How does a binder grip a surface where small nonpolar side chains lie among charged ones and exposed backbone? That is the problem posed by this site, a patch of helices and loops on a bacterial DsrE family protein. The structures and binding effects here are model predictions, and experiments might show otherwise.

Target: MEEKQEKIVYFCTSGADNAEKASICFAMANAGMALDMDVKVALQGKAVQLAQKGFTDHVPATGGFPALKKLISDYIAQGGEIHVCKPCMEERNIADSDLIEGAQVTAGGTLNIMAAASDAQMVY

Starting nanobody: QLQLVESGGGLVQAGGSMRLSCAASGTISSYVMGWHRQAPGKQRELVAKIFGDRIRYDDSVKGRFTISRDNTKNTVYLQMNSLKVEDTAVYYCAAFDRARGWWGYWGQGTQVTVSS

Predicted starting complex, target first:
């Protein structure tokens, strides 16, 4: 029953500053999860705010996508991994306890290892 | 505009079994179909999904739950065995909208309550 899974890492570097790009990132990650790929999302730079509790409540839907709050909720419901860049959080005074359930803090070196271990990487 | 309607929920004792059904208003063969659940105060979680011959389960239900579908009846099923109190939730049938890239079609939900 187990089949070979392609591993793909989606790096999102866009937050509310470019909600359309952020939306594309999570829509693609959702599609990968729905098609049974091994998916990881990495949030870097301003995108770390997307994993902050309450942040996406006020980000309007754009680009013909549902709101980011829904896209992220769907991704987490599918068991998707969200890795949040620790230095980027520190720069923005975001504590580990400020993150939504389903997001995990990840060191920058670990994000490189994730990318190197994957079959494909997409940056948004 | 796919419409999904769940049925078969209710009250059951721990260790018991229950079968949920999801009737679709149209053809489901091209969709990834899934069962999600949400307990009070908890995040919604995907329990099981089916696409063609591919089936996947959340680890918490593996070996206890079985998803299946009948494409000629446009119906998806969830057979739940060895039920636990922690399985108590509203169960939703959903279809993944491949054109837009998200779970776009949802039923109204059916309550499953497992008593000890």
């Amino acid at each position: 029953m187990e089949e070979k899974q392609e591993k793909i890492v989606y790096f999102c570097t866009s937050g509310a500053d470019n909600a359309e790009k952020a939306s594309i990132c999570f829509a693609m990650a959702n599609a990968g999860m729905a098609l049974d790929m091994d998916v990881k999302v990495a949030l870097q730079g301003k995108a770390v705010q997307l994993a902050q509790k309450g942040f996406t409540d006020h980000v309007p839907a754009t680009g013909g996508f549902p709101a980011l709050k829904k896209l992220i909720s769907d991704y987490i419901a599918q068991g998707g991994e969200i890795h949040v860049c620790k230095p980027c959080m520190e720069e923005r005074n975001i504590a580990d306890s400020d993150l939504i359930e389903g997001a995990q803090v990840t060191a920058g070196g670990t994000l490189n290892i994730m990318a190197a271990a994957s079959d494909a990487q997409m940056v948004y | 505009q796919l419409q999904l309607v769940e049925s078969g929920g209710g009250l059951v004792q721990a260790g018991g079994s229950m079968r949920l059904s999801c009737a679709a208003s149209g053809t489901i063969s091209s969709y990834v179909m899934g069962w999600h659940r949400q307990a009070p105060g908890k995040q919604r979680e995907l329990v099981a999904k089916i696409f063609g011959d591919r089936i996947r389960y959340d680890d918490s239900v593996k070996g206890r739950f079985t998803i299946s579908r009948d494409n000629t009846k446009n119906t998806v099923y969830l057979q739940m065995n060895s039920l636990k109190v922690e399985d108590t939730a509203v169960y939703y049938c959903a279809a993944f909208d491949r054109a837009r890239g998200w779970w776009g079609y949802w039923g109204q939900g059916t309550q499953v309550t497992v008593s000890s």

Numbering is sequential along each chain, not by an antibody scheme. Each variant makes replacements in the incumbent, the best nanobody so far, and is compared with it.

## Variant 1: R100T

R100, in the binding loop CDR3, grazes target G64. Which way does affinity move with R100T?

Result: Predicted affinity stays about level, and the incumbent remains. T100 has no lasting contact, suggesting that this position contributes little here.

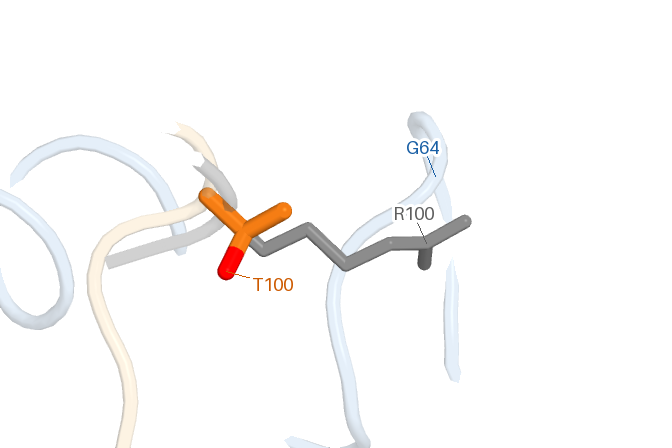
R100T near target G64, with the old side chain gray, the new one orange and target residues blue. The close-ups each come from a single predicted structure, whose polar contacts are dashed; only those that persist from model to model count as bonds in the text.

## Variant 2: V32I and R98L

V32 in CDR1 rests on target A34, while R98 in CDR3 has no stable partner. Is there any binding penalty from V32I with R98L?

Result: None; the predicted bonus is large, and both are kept. In a shifted pose, I32 touches target A34 and L35, and L98 meets A31 and L35. Nonpolar side chains probably suit this patch, though the credit cannot be divided.

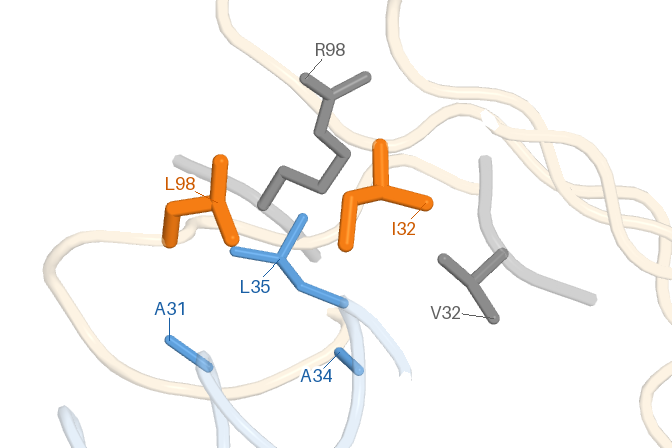
V32I and R98L beside target A31, A34 and L35.

## Variant 3: W102H

W102 in CDR3 lies against target P66 and K70. Is binding preserved, improved or reduced following W102H?

Result: Roughly preserved, by prediction, so tryptophan stays. H102 touches only target P66, suggesting that the larger ring is dispensable.

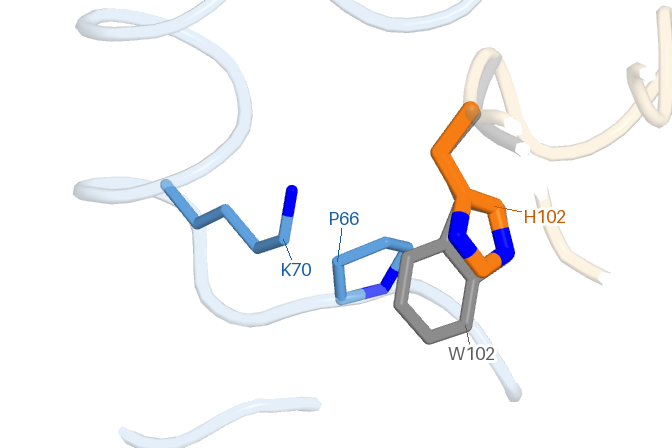
W102H with target P66 and K70.

## Variant 4: F51R

F51 in CDR2 leans on target L35. Would you estimate that F51R strengthens, weakens or preserves binding?

Result: Strengthens, by the computed estimate, and R51 is carried forward. It only brushes target L35, but the pose shifts and framework Q43 hydrogen-bonds to the backbone of target E101. The benefit may be indirect.

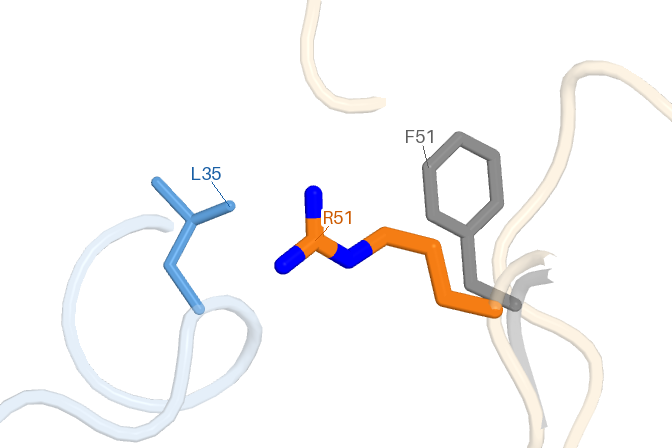
F51R near target L35, with the old binder laid onto the new pose.

## Variant 5: R51V

R51 scarcely reaches target L35. What is R51V likely to do to binding?

Result: Diminish it greatly, the model predicts. V51 packs against target L35, but the pose moves and binder Q43 loses target E101. Nonpolar contact here apparently counts for less than overall placement.

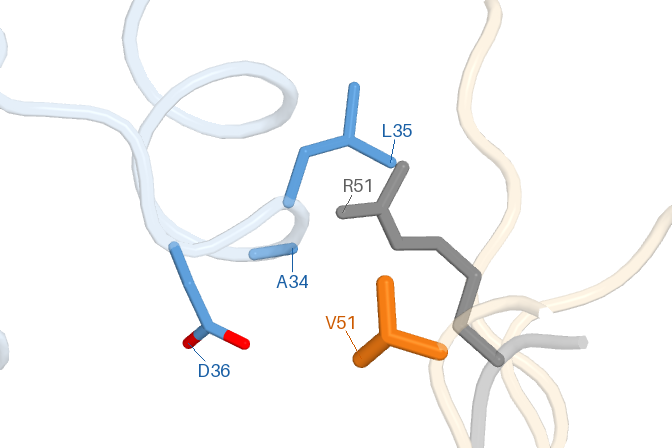
R51V near target A34, L35 and D36, with the old binder overlaid on the new pose.

## Variant 6: F96L and W102Y

In CDR3, F96 covers target N30, A31 and A34, while W102 now touches F65, P66 and L71. Where does affinity go with F96L plus W102Y?

Result: Sharply downward, as modelled. Y102 keeps those partners, but L96 retains only target A34. That casts suspicion on leucine without isolating it.

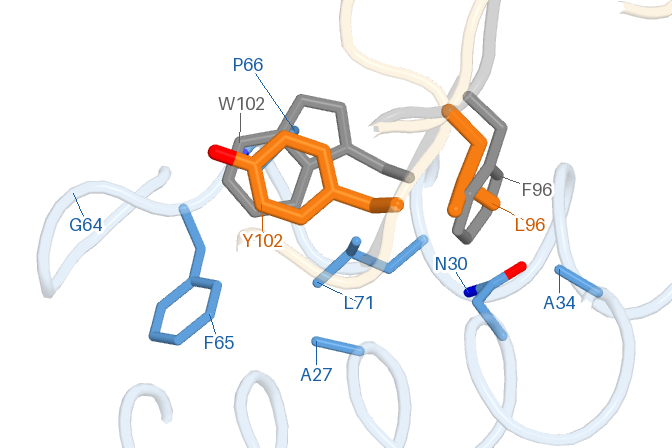
F96L and W102Y among target N30, A34, F65, P66 and L71.

## Variant 7: F96L

The F96 ring spans target N30, A31 and A34. Does F96L alone carry a binding penalty?

Result: Yes, a large predicted penalty. L96 again reaches only target A34, suggesting that a broad, flat ring is needed to cover this helix.

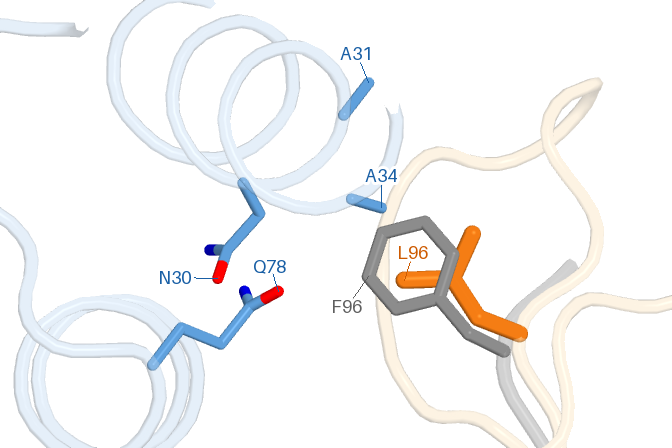
F96L with target N30, A31, A34 and Q78.

## Variant 8: L98F and W102P

L98 touches target A31 and L35; W102 touches F65, P66 and L71. Do L98F and W102P together preserve, improve or reduce binding?

Result: Predicted binding is greatly reduced. No reliable pose emerges, so contacts cannot explain why. Phenylalanine might crowd the interface, or proline might distort CDR3.

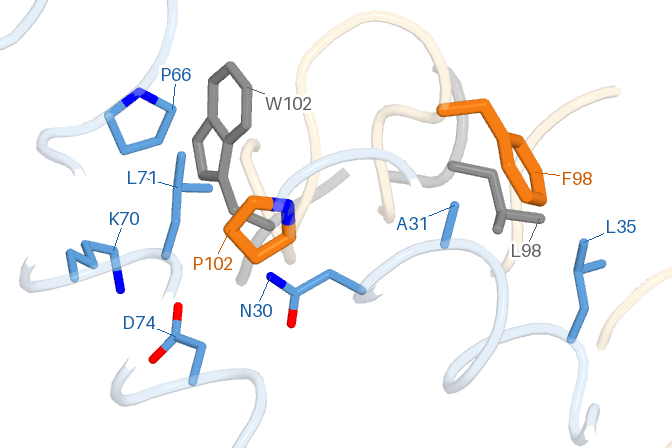
L98F and W102P with target A31, L35, P66 and L71.

## Variant 9: F96Y

F96Y adds a hydroxyl to the ring lying on target N30, A31 and A34. What is your estimate: stronger, weaker or unchanged binding?

Result: Much weaker, by this prediction. Y96 hydrogen-bonds to the backbone of target A31 but packs only against A34, and binder L98 and W102 also lose some packing. Accommodating the hydroxyl probably costs more than its bond repays.

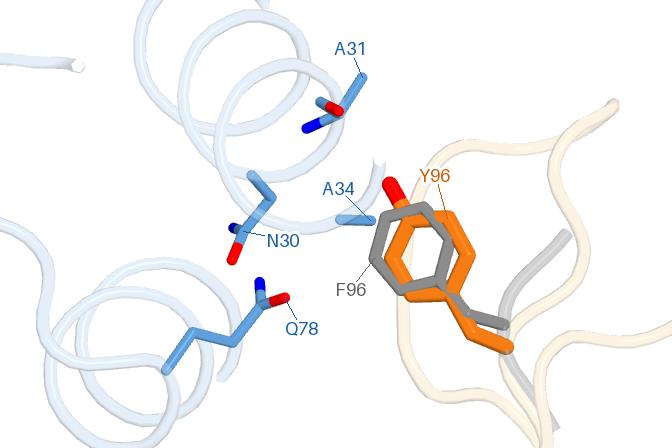
F96Y beside target N30, A31 and A34.

## Variant 10: R51I and W102Y

R51 skims target L35, and W102 meets F65, P66 and L71. What are R51I and W102Y likely to do?

Result: They are expected to diminish binding greatly. I51 packs against target L35 and D36, while Y102 keeps only P66. As with R51V, the pose shifts and binder Q43 loses target E101, though either replacement could be responsible.

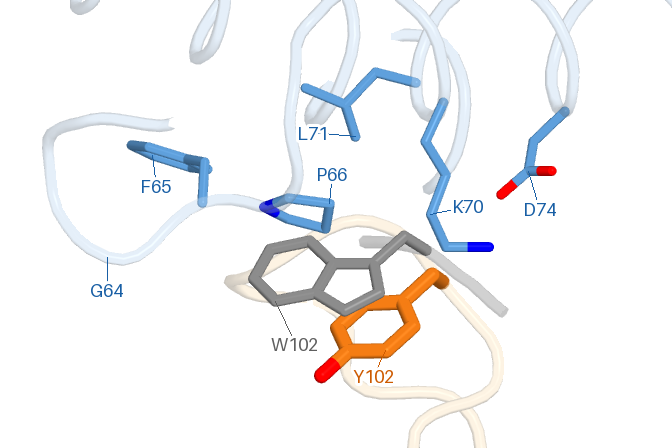
W102Y near target F65, P66 and L71.

## Variant 11: I32V and W102Y

I32 sits on target A34, and W102 on F65, P66 and L71. Which way does affinity move with I32V and W102Y?

Result: Steeply downward, in the model. V32 still touches target A34, but Y102 holds only P66, and binder K49 loses its bond to the target A34 backbone. Both replacements may contribute.

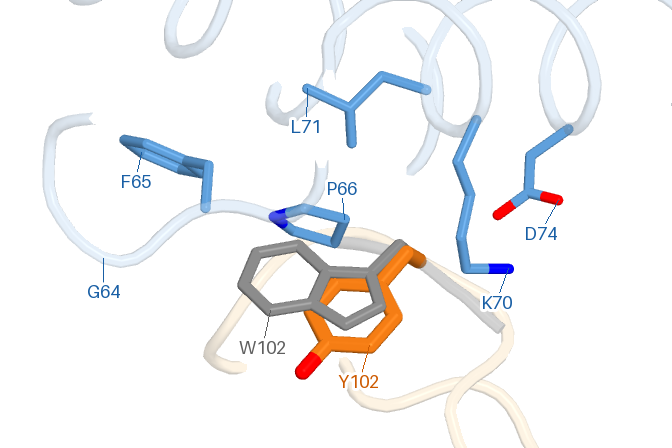
W102Y amid target F65, P66, K70 and L71.

## Variant 12: W102H

With R51 in the incumbent, W102 contacts target F65, P66 and L71. Any binding penalty from W102H in this setting?

Result: None; it is a predicted bonus, and H102 joins the incumbent. It rests on target P66 and hydrogen-bonds to K70, while binder R51 and G101 gain hydrogen bonds to target L35 and N30, respectively. The same replacement is neutral in variant 3, so the compact polar ring's value seems to depend on its surroundings.

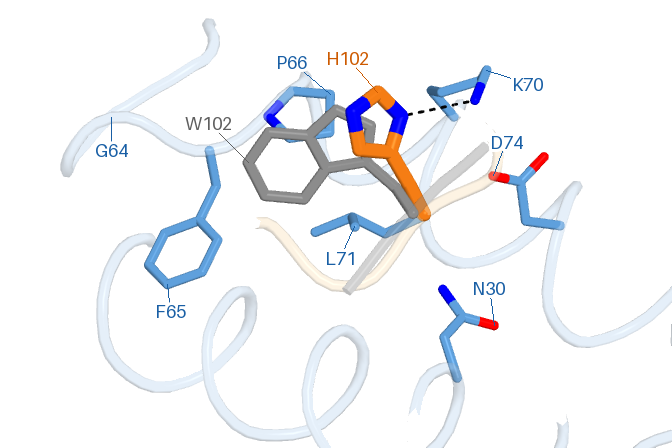
W102H with target N30, F65, P66, K70 and L71.

## Variant 13: R100E

R100 now hydrogen-bonds to the backbone of target G64. Is binding preserved, improved or reduced following R100E?

Result: Greatly reduced, by prediction. E100 finds no steady partner, and binder H102 loses its bond to target K70. Since threonine is tolerated in variant 1, either negative charge is the likely trouble or arginine matters more in this pose.

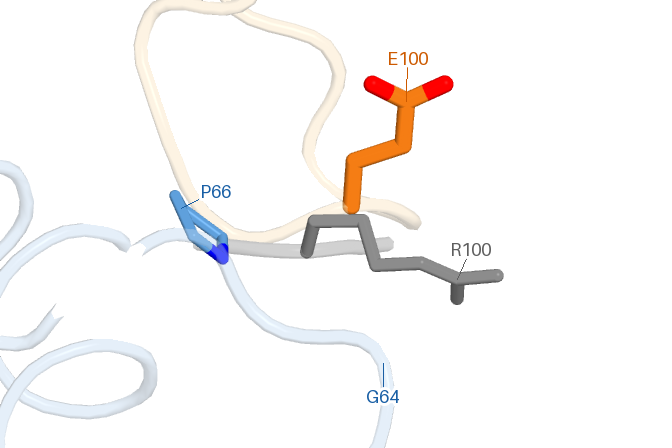
R100E near target G64 and P66.

## Variant 14: K49E

K49 in CDR2 bonds to the backbone of target M33 and A34 and forms a salt bridge with D36. Would you expect K49E to strengthen, weaken or preserve binding?

Result: Weaken it severely, by the computed estimate. E49 holds none of these contacts, and the pose shifts. Glutamate cannot donate those hydrogen bonds and probably repels target D36.

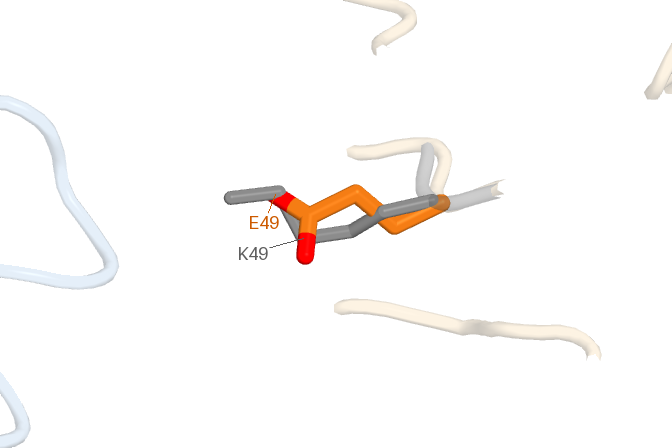
K49E, with the old binder laid onto the new pose.

## Variant 15: I32V

I32V trims one carbon from the side chain touching target A34. What is it likely to do alone?

Result: Greatly diminish predicted binding. V32 still meets target A34, but binder K49 loses its bond to that residue's backbone, and R51 its salt bridge to target D36. Isoleucine's bulk may help position these neighbors.

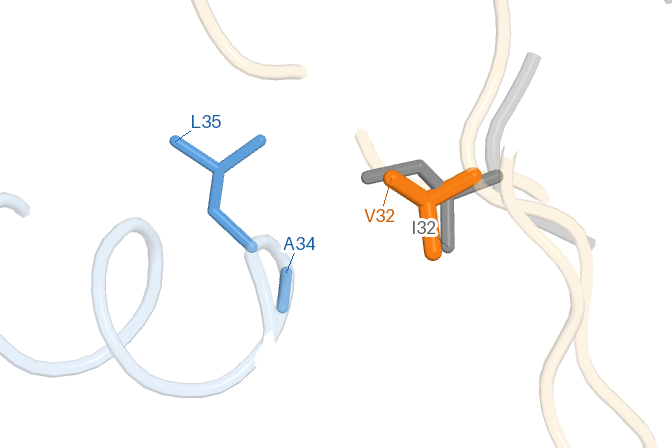
I32V beside target A34 and L35.

## Variant 16: H102M

H102 touches target P66 and hydrogen-bonds to K70. Which direction does affinity take with H102M?

Result: Far downward, as computed. M102 packs against both residues without the hydrogen bond, suggesting that a flexible nonpolar chain substitutes poorly for the polar ring.

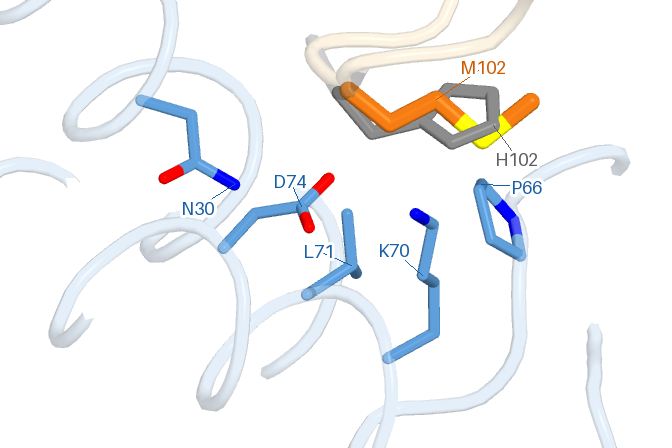
H102M with target P66 and K70.

## Variant 17: H102Y

H102Y enlarges the ring that contacts target P66 and K70. Is there a binding penalty?

Result: Yes, a predicted penalty, though milder than methionine's. Y102 lies on target P66 and L71 without bonding to K70, and binder R51 and G101 lose hydrogen bonds. The larger ring may unsettle this network.

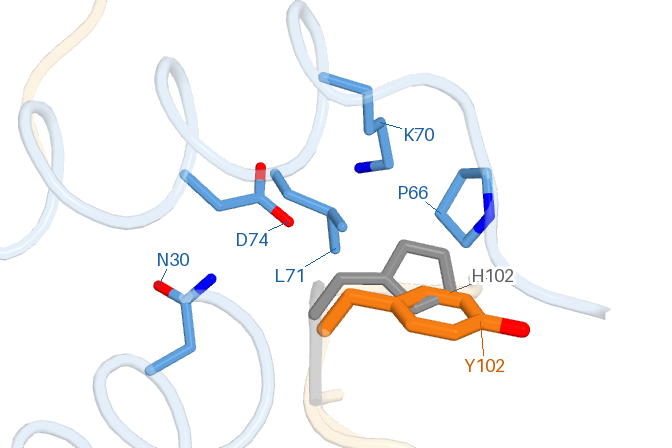
H102Y near target N30, P66, K70 and L71.

## Variant 18: K49R and R56H

K49 engages target M33, A34 and D36, while R56, also in CDR2, forms a salt bridge with D36. Is binding preserved, improved or reduced after K49R with R56H?

Result: About preserved, in the prediction, so the incumbent stands. R49 keeps the bond to target M33 and the bridge to D36, which H56 only grazes. Other positive side chains nearby may compensate.

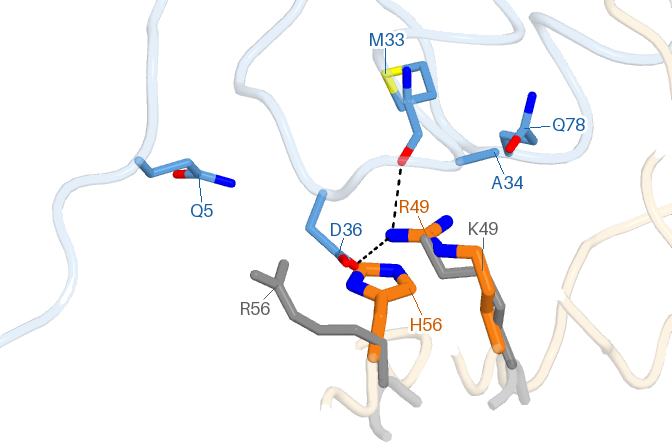
K49R and R56H with target M33, A34 and D36.

## Variant 19: W103L

W103 in CDR3 packs against target D74 and Q78, and its backbone hydrogen-bonds to K70 and D74. What is W103L likely to do to binding?

Result: Diminish it greatly, by prediction. The pose shifts, L103 merely brushes target P66, and framework R44 and L46 lose bonds to the target helix. Tryptophan probably anchors this side of the interface.

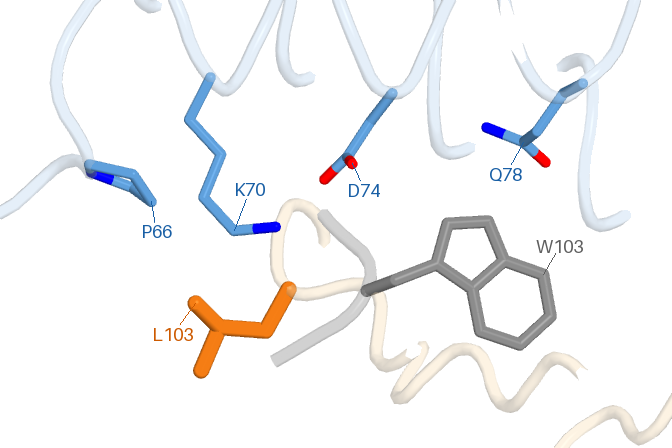
W103L among target P66, K70, D74 and Q78.

## What the predictions favor

The best design is variant 12, which carries V32I, F51R, R98L and W102H and is predicted to bind far better than the start.

Final nanobody: QLQLVESGGGLVQAGGSMRLSCAASGTISSYIMGWHRQAPGKQRELVAKIRGDRIRYDDSVKGRFTISRDNTKNTVYLQMNSLKVEDTAVYYCAAFDLARGHWGYWGQGTQVTVSS

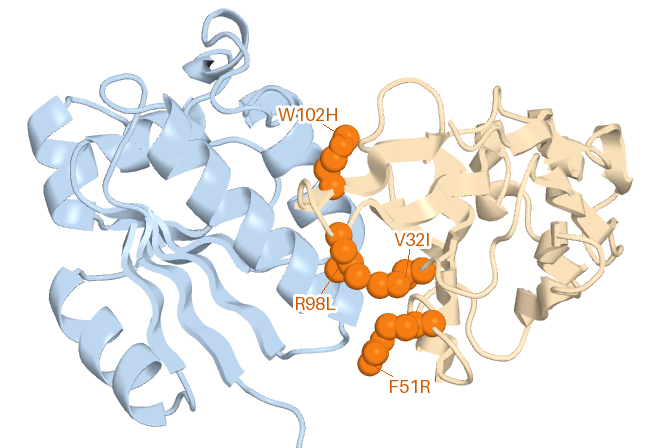
The final complex, with the target pale blue, the binder pale orange and side chains that differ from the start as orange spheres.

The predictions favor nonpolar cover for target A31, A34 and L35, supplied by binder I32, F96 and L98. Beside it, they favor positive side chains at binder positions 49 and 51, which can pair with target D36 and donate hydrogen bonds to nearby backbone. Along target P66 to Q78, they favor a compact polar histidine at binder position 102 and a broad tryptophan at 103, supported by framework contacts.

They disfavor shrinking binder positions 32, 96 or 103, adding a hydroxyl at 96, placing acidic residues at 49 or 100, making 51 nonpolar, and exchanging H102 for methionine or tyrosine.